Our target today is FlbT, a repressor of flagellar biosynthesis, here from an unclassified Devosia species; the chain shown may be one domain of it.

Target sequence: MTLRITLKPREQIYIGSARVSVDSESQTRINIDGELPVVREKDYLAADKAITTARKLYLVLQRAYLNNDFDSLSDEYFRLVGMMISTQPAAHTYITAINGKLAEQKLYAALREARTLVQFDEGLVSSGEEAPQWEGF

The binder is a minibinder of 80 residues, and this is where it starts.

Starting design: MFSDEEIEELIEELENALDFLPDDVKKFISKEVRFLLENGFINEKDFDKFVKAVKKTKSLADVIFLSKKLWDEAVEEKEQ

Backbone model:
Amino acid sequence: MTLRITLKPREQIYIGSARVSVDSESQTRINIDGELPVVREKDYLAADKAITTARKLYLVLQRAYLNNDFDSLSDEYFRLVGMMISTQPAAHTYITAINGKLAEQKLYAALREARTLVQFDEGLVSSGEEAPQWEGF
Amino acid sequence: MFSDEEIEELIEELENALDFLPDDVKKFISKEVRFLLENGFINEKDFDKFVKAVKKTKSLADVIFLSKKLWDEAVEEKEQ
């Protein structure tokens, strides 16, 4: 299994517990052989930026994905779900989508659903409309 | 609404019904339903209906669909 990624100059990429940076002034193409989880810089949420409940949910799922270990984080996940639903009941649609992927043990797909939740929470998604391109955590 | 012991009894019944699933999937679905019971989103009637439907199928896809349906109904009632 080979994943081919084109990186911008000085772009970082996260592979499991490792952070990889491009040490080049030009665009770089890399091949990744293996089954390790990968998160691009544009999709990576830094812990100090996880200030909302929706972002904290994303951060938990990001950690679960990068470590391939949801079980150790499941209590925290459901605590945050409770907080999210209590303050914004309309978020339940996004939560059920995330839960569906978690039940299938598809951690990357769950993380992608959680990005849609964050976009909804931050006013980037109207009901029934396609989400705009997500920029910068 | 439910005591801790009542919830444990209900979850035990659910886990028996889910025994055809891998342990980590069963554990996730059980935590999901426990959350709904503990926070009052569903009552015993809702739970019994869900478990009865789960017993009629041996498909993970059907269980996921039933779980989503349970969530949608539970939260929609709270919103109104």
């Amino acid at each position: 299994m080979t994943l081919r990624i084109t990186l911008k100059p000085r772009e970082q990429i996260y592979i499991g517990s490792a952070r990889v940076s491009v040490d080049s002034e030009s665009q770089t193409r890399i091949n990744i052989d293996g089954e390790l989880p990968v998160v691009r810089e544009k999709d990576y949420l830094a812990a100090d930026k996880a200030i909302t409940t929706a972002r904290k949910l994303y951060l938990v799922l990001q950690r679960a994905y990068l470590n391939n270990d949801f079980d150790s984080l499941s209590d925290e996940y459901f605590r945050l779900v409770g907080m999210m639903i209590s303050t914004q009941p309309a978020a339940h649609t996004y939560i059920t989508a995330i839960n569906g992927k978690l039940a299938e043990q598809k951690l990357y797909a769950a993380l992608r659903e959680a990005r849609t939740l964050v976009q909804f929470d931050e006013g980037l998604v109207s009901s029934g409309e396609e989400a705009p391109q997500w920029e910068g955590f | 609404m439910f005591s801790d012991e009542e919830i444990e009894e209900l979850i035990e019944e659910l886990e028996n019904a889910l025994d055809f699933l891998p342990d980590d999937v069963k554990k996730f679905i059980s935590k999901e339903v426990r959350f709904l019971l503990e926070n009052g989103f569903i009552n015993e009637k809702d739970f019994d209906k869900f478990v009865k439907a789960v017993k009629k199928t041996k498909s993970l896809a059907d269980v996921i669909f039933l779980s989503k349906k349970l969530w949608d109904e539970a939260v929609e009632e709270k919103e109104q």

Two of its helices do the gripping. On helix 2, the binder's Phe28 sits among the target's Phe70, Phe78, Asn99, Leu102 and Ala103. Around it, the binder's Asp24 touches Gln105, Lys31 hydrogen-bonds to Ser74 and pairs its charge with Asp75, Glu32 hydrogen-bonds to Asn99, and Phe35 rests against Phe78, Val81 and Gly82. On helix 4, the binder's Ile64 meets Ala103 and Glu104, Lys68 meets Thr96, Trp71 covers Val81, Ile95 and Thr96, Val75 touches His92, and Glu79 lies on Pro89 and hydrogen-bonds to the backbone of Ala90.

So the target offers a greasy patch with polar and charged groups at its rim. Everything that follows, structures and effects alike, is computed from predicted complexes judged at the interface; nothing here is measured. Each step starts from the incumbent, the best design so far.

## Step 1: W71T

Binding of the binder after W71T is predicted to be far worse than that of the incumbent. Before the substitution, Trp71 on helix 4 lies over the target's Val81, Ile95 and Thr96. With Thr71, the model no longer settles on a trustworthy placement, so there are no new contacts to read. A likely reason is size: threonine is small and partly polar, and offers little to a nonpolar surface. The starting design remains the incumbent.

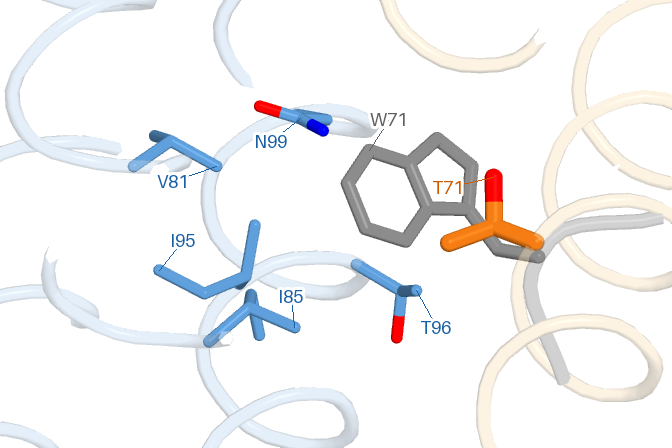
W71T, with the variant laid onto the earlier design's pose, near target residues Val81, Ile85, Ile95, Thr96 and Asn99. Here and below, any dashes link polar atoms that lie close in one sampled model; only those that persist from model to model count as bonds in the text.

## Step 2: K31E

If K31E is made, binding to the target is likely to be much poorer, according to the model. In the incumbent, the binder's Lys31 on helix 2 hydrogen-bonds to Ser74, forms a salt bridge with Asp75 and rests on Phe78. Glu31 leaves the complex without a reliable pose. The probable trouble is charge: a negative side chain now faces the target's negative Asp75, where a positive one had a partner. The incumbent stays.

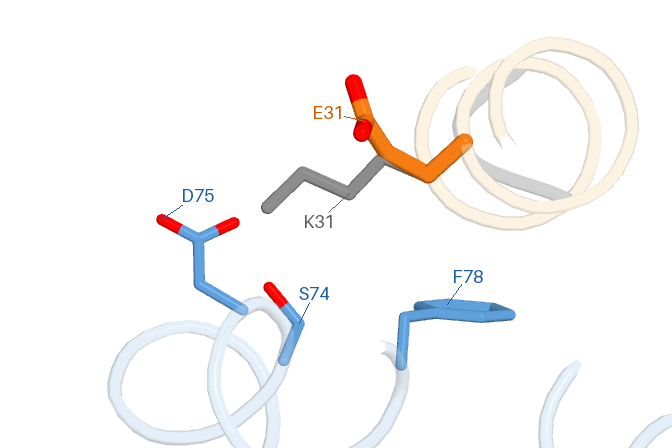
K31E, with the variant laid onto the earlier design's pose, near target residues Ser74, Asp75 and Phe78.

## Step 3: F28Q

Following F28Q, the modelled binder–target complex shows severely impaired binding. Phe28 is the helix 2 residue surrounded by the target's Phe70, Phe78, Asn99, Leu102 and Ala103. Once it is Gln28, the prediction cannot place the binder convincingly. Glutamine is polar and lacks an aromatic ring, which probably suits this largely nonpolar pocket badly. The substitution is dropped.

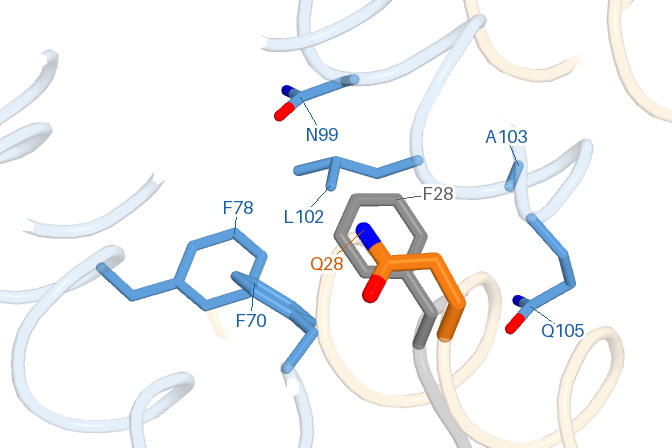
F28Q, near target residues Phe70, Phe78, Asn99, Leu102, Ala103 and Gln105.

## Step 4: V75N

The change is V75N, and its predicted effect on the binder's hold on the target is a much looser grip. Val75, on helix 4, has one contact in the incumbent, the target's His92. Asn75 leaves no dependable pose. Swapping a nonpolar side chain for a polar one may cost some burial here, but a single lost contact does not obviously account for so large a drop. Val75 stays in the incumbent.

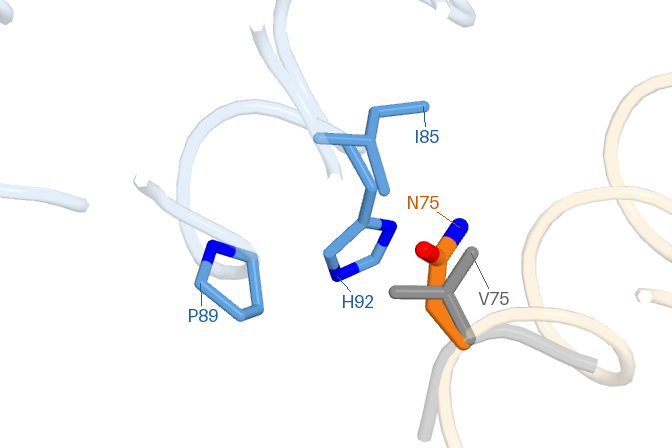
V75N, near target residues Ile85, Pro89 and His92.

## Step 5: E79I

In this model, E79I renders the binder far less sticky toward the target. Here the contacts can still be read. Glu79, near the end of helix 4, touches the target's Pro89, and its side chain hydrogen-bonds to the backbone of Ala90. Ile79 keeps Pro89 and adds His92, but the hydrogen bond is gone. Isoleucine's side chain cannot make one, and that loss plausibly outweighs the extra nonpolar contact. The incumbent is unchanged.

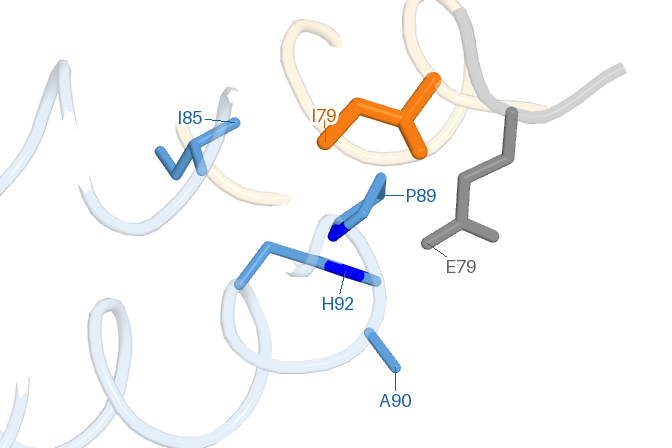
E79I, near target residues Ile85, Pro89, Ala90 and His92.

## Step 6: F28V

Binding of the binder after F28V is predicted to be worse than that of the incumbent. We are back in the pocket on helix 2. Val28 still reaches the target's Phe70, Leu102 and Ala103, but Phe28's contacts with Phe78 and Asn99 disappear. Nearby, the binder's Phe35 also loses Phe78. There are gains: Lys27 touches Asp71, Glu32 rests on Asn99, and Leu60 reaches Glu104. They don't make up the difference. Valine is nonpolar but smaller than phenylalanine, and probably fills the space less well. Phe28 is kept.

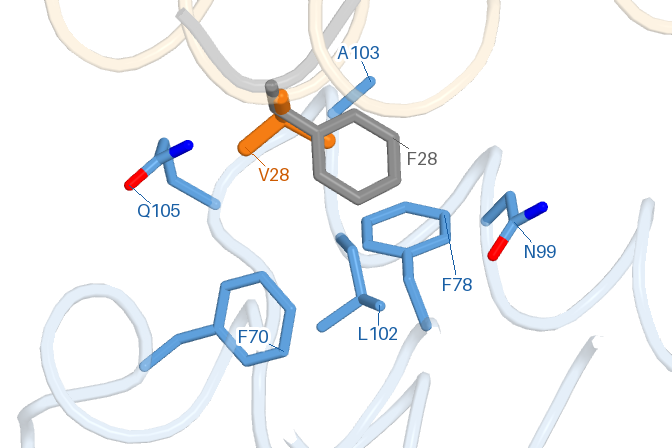
F28V, near target residues Phe70, Phe78, Asn99, Leu102, Ala103 and Gln105.

## Step 7: F28I

If F28I is made, binding to the target is likely to be poorer, the model suggests. Isoleucine is larger than valine, yet the pattern repeats: Ile28 holds the target's Phe70, Leu102 and Ala103 and gives up Phe78 and Asn99, while the binder's Phe35 again loses Phe78. New touches appear from Glu32 to Asn99, Trp71 to Ile85 and Asp72 to His92. The inference is that a nonpolar side chain alone is not enough, and that the flat aromatic ring matters too. The incumbent still carries Phe28.

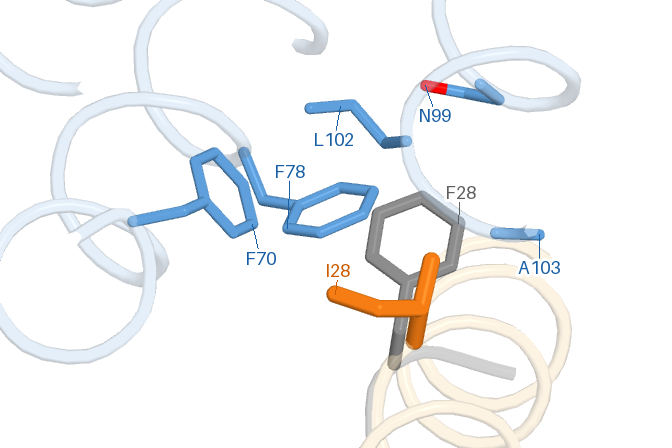
F28I, near target residues Phe70, Phe78, Asn99, Leu102 and Ala103.

## Step 8: W71F

Following W71F, the predicted complex shows greatly improved binding. On helix 4, Trp71 lies on the target's Val81, Ile95 and Thr96; Phe71 keeps Ile95 and Thr96 and exchanges Val81 for Ile85. The binder's Phe35 picks up Ile85 as well, and Lys27 touches Asp71. A smaller, wholly nonpolar ring may simply fit this patch better than tryptophan's bulkier one, though the modest shift in contacts doesn't fully explain so large a gain. W71F is carried forward, and the incumbent now has Phe71.

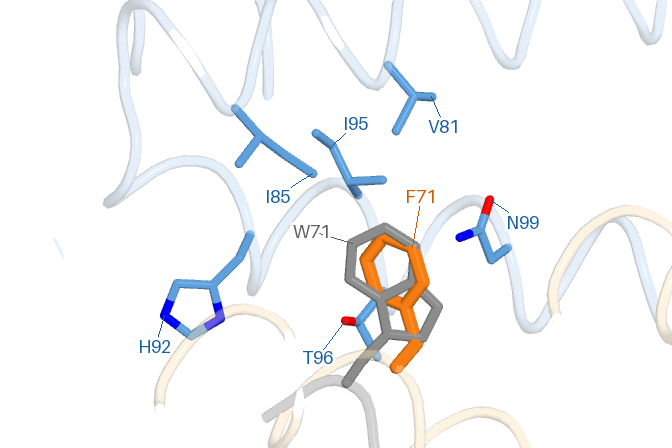
W71F, near target residues Val81, Ile85, His92, Ile95, Thr96 and Asn99.

## Step 9: F28Q, with Phe71 in place

The change is F28Q once more, now beside Phe71, and the predicted effect on the binder's hold is again much looser. Phe28 has the same five target neighbors as before: Phe70, Phe78, Asn99, Leu102 and Ala103. With Gln28, the model again finds no position it can stand behind. The new residue on helix 4 does not rescue a polar side chain in this pocket, which fits the earlier inference. The incumbent keeps Phe28.

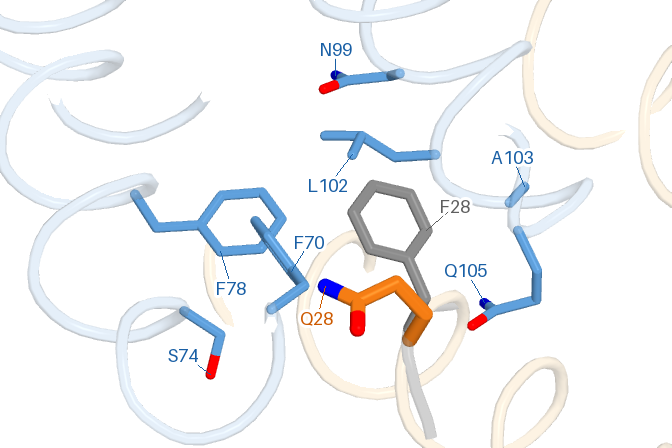
F28Q, with the variant laid onto the earlier design's pose, near target residues Phe70, Ser74, Phe78, Asn99, Leu102, Ala103 and Gln105.

## Step 10: E32R

In this model, E32R renders the binder far less sticky toward the target. Glu32, on helix 2, hydrogen-bonds to the target's Asn99 and lies against Phe78. Arg32 brings no pose worth trusting, so neither contact can be counted on. Arginine is longer and carries the opposite charge, and either difference could disturb a spot where glutamate is already well engaged. The incumbent goes on with Glu32.

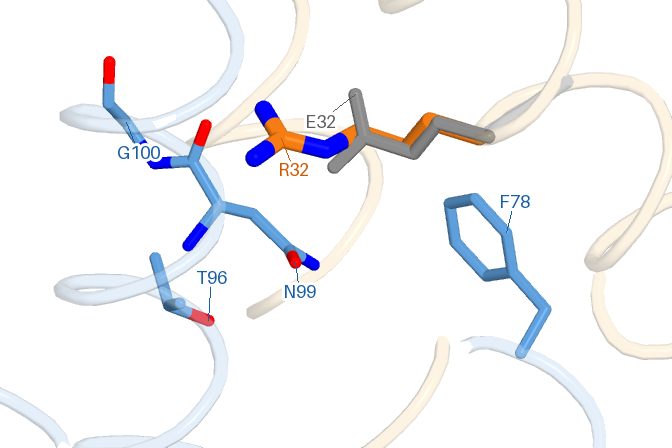
E32R, with the variant laid onto the earlier design's pose, near target residues Phe78, Thr96, Asn99 and Gly100.

## Step 11: F71Y

Binding of the binder after F71Y is predicted to be far worse than that of the incumbent. Phe71 touches the target's Ile85, Ile95 and Thr96. Tyrosine keeps the ring and adds a hydroxyl, yet the prediction loses its certainty about where the binder sits. The likely objection is polarity: that hydroxyl has to go somewhere against a mostly nonpolar surface. Phe71 remains.

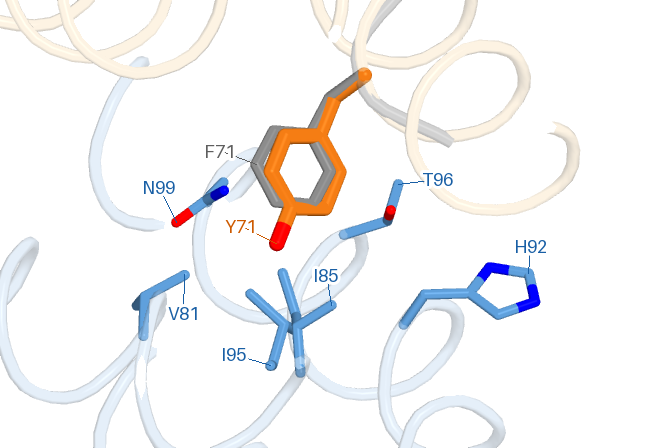
F71Y, with the variant laid onto the earlier design's pose, near target residues Val81, Ile85, His92, Ile95, Thr96 and Asn99.

## Step 12: D24K

If D24K is made, binding to the target is likely to be better, by the model's estimate. Residue 24 is on helix 2, at the rim. Asp24 touches the target's Gln105 and hydrogen-bonds to it through its own backbone. Lys24 keeps both and adds a salt bridge with the target's Asp71. Elsewhere, the binder's Phe71 gains Val81, while Lys31 no longer packs against Ser74. The charge argument is direct: a negative side chain near Asp71 gives way to a positive one. D24K is carried forward, so the incumbent now has Lys24 and Phe71.

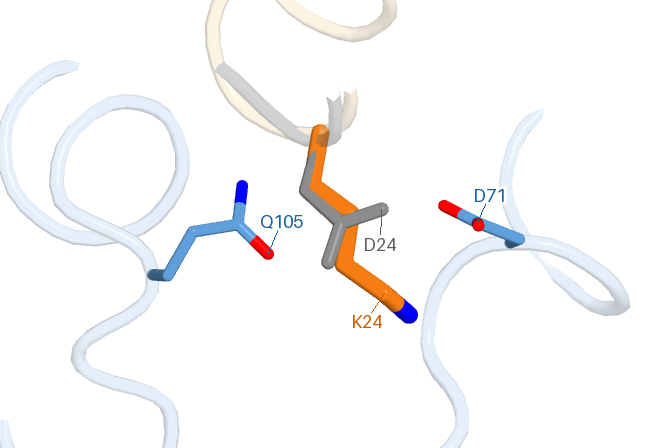
D24K, near target residues Asp71 and Gln105.

## Step 13: F28D

Following F28D, the computed complex shows severely impaired binding. Phe28 still sits among the target's Phe70, Phe78, Asn99, Leu102 and Ala103. Asp28 is small and charged, and the model offers no credible placement for the binder that carries it. Putting a charge into a largely nonpolar pocket is the probable cost. The incumbent is unchanged.

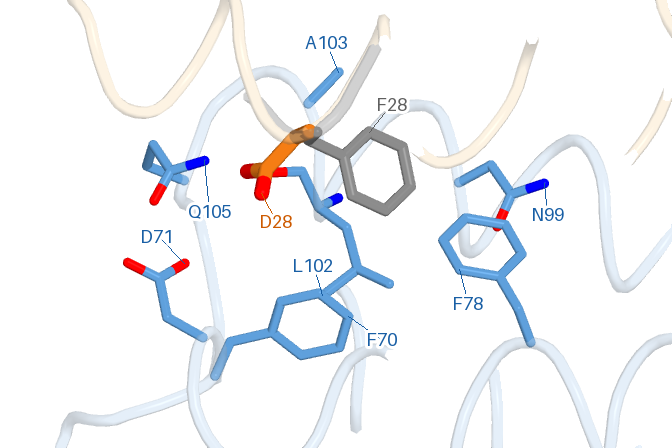
F28D, with the variant laid onto the earlier design's pose, near target residues Phe70, Asp71, Phe78, Asn99, Leu102, Ala103 and Gln105.

## Step 14: D19G

The change is D19G, and the predicted effect on the binder's hold is neither tighter nor looser. Asp19 is on helix 1 and has no steady contact with the target; nor does Gly19. The one difference at the interface is that the binder's Lys31 packs on Ser74 again. With no direct role for residue 19, a flat result is unsurprising. The substitution is not carried forward.

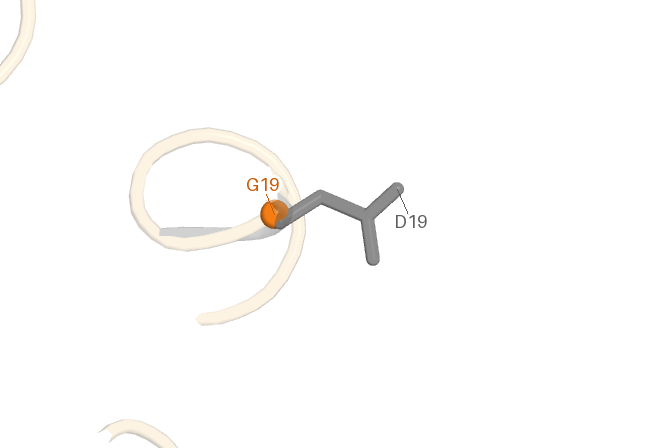
D19G, where no target residue is close enough to be drawn.

## Step 15: E76R

In this model, E76R renders the binder no more or less sticky toward the target. Glu76, on helix 4, touches the target's His92, and Arg76 does the same. The charge flips while the contact survives, which suggests that charge counts for little at this position. The incumbent keeps Glu76.

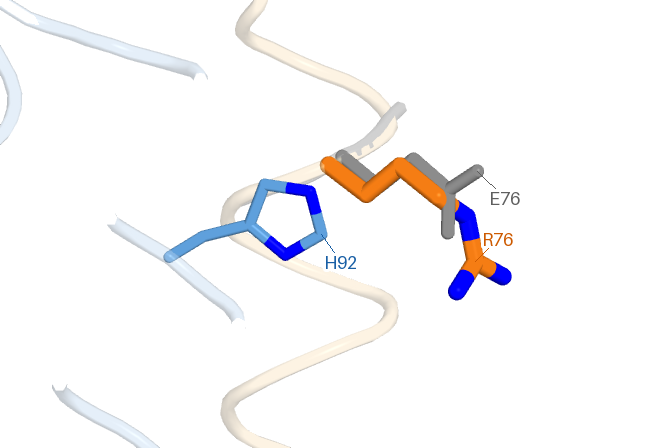
E76R, near target residue His92.

## Step 16: K24I

Binding of the binder after K24I is predicted to be far worse than that of the incumbent. Lys24 has its salt bridge with the target's Asp71, plus the backbone hydrogen bond and packing at Gln105. Ile24 keeps only a glancing contact with Gln105, and the binder's Phe71 loses Val81. Isoleucine has no charge to offer Asp71, which probably accounts for part of the fall. Lys24 stays.

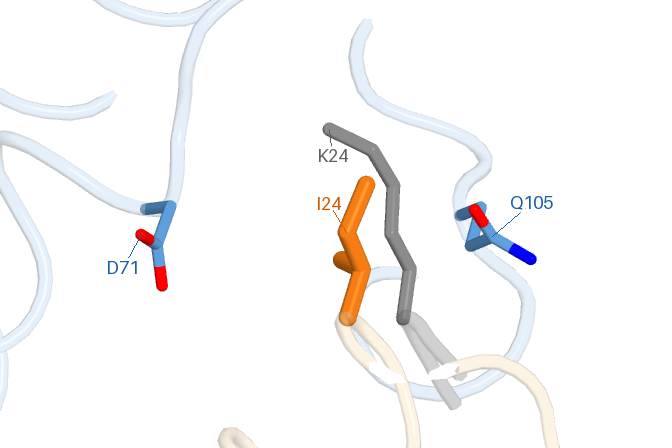
K24I, near target residues Asp71 and Gln105.

## Step 17: K31W

If K31W is made, binding to the target is likely to be comparable, the model says. Lys31 gives up its hydrogen bond to Ser74 and its salt bridge with Asp75. In return, Trp31 spreads over the target's Phe70, Asp71, Ser74 and Phe78. Around it, Glu32 packs on Asn99 and Asp72 on His92, while Phe35 loses Ile85 and Lys68 loses Gly100. Broad aromatic contact seems to stand in for the lost polar bonds. With no predicted gain, the incumbent keeps Lys31.

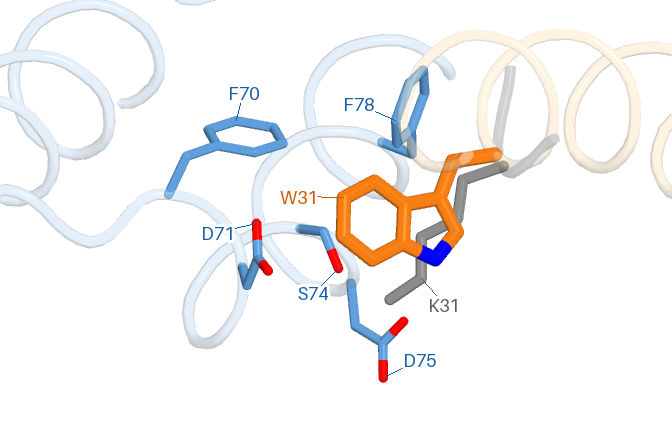
K31W, near target residues Phe70, Asp71, Ser74, Asp75 and Phe78.

## Where the design ends up

The best design overall is the start plus D24K + W71F, and its binding is predicted to be far better than the starting design's.

Final design: MFSDEEIEELIEELENALDFLPDKVKKFISKEVRFLLENGFINEKDFDKFVKAVKKTKSLADVIFLSKKLFDEAVEEKEQ

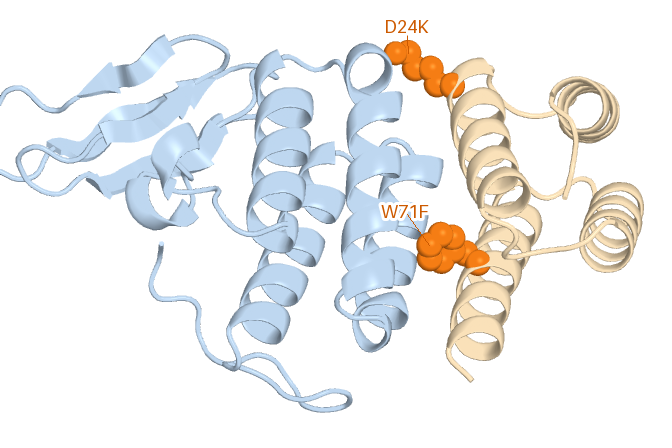
The whole final complex, with the target in pale blue, the binder in pale orange, and the side chains that differ from the start as orange spheres.

## What this target wants from a binder

The predictions favor a nonpolar core with well-placed charges around it. At position 28, facing the target's Phe70, Phe78, Asn99, Leu102 and Ala103, they favor phenylalanine. Valine and isoleucine lose ground, and glutamine and aspartate lose far more. At position 71, against Val81, Ile85, Ile95 and Thr96, phenylalanine again comes out ahead: tryptophan is workable but clearly weaker, while tyrosine and threonine do badly. An aromatic ring helps there, but not just any ring.

At the rim, position 24 favors lysine, which can pair with the target's Asp71; aspartate is weaker and isoleucine much worse. Position 31 tolerates either lysine, bonded to Ser74 and Asp75, or tryptophan, spread over its neighbors, but not glutamate. Glutamate looks worth keeping at position 32, beside Asn99, and at position 79, beside Pro89 and Ala90, though only one alternative was tried at each. The same caution applies to valine at position 75, near His92, where asparagine fares badly for reasons the contacts leave partly open.

Positions 19 and 76 look permissive in the single swaps tried. What to avoid, on these predictions, is a polar or charged side chain in the pocket around position 28, a negative charge facing Asp75, and the loss of the positive charge that meets Asp71.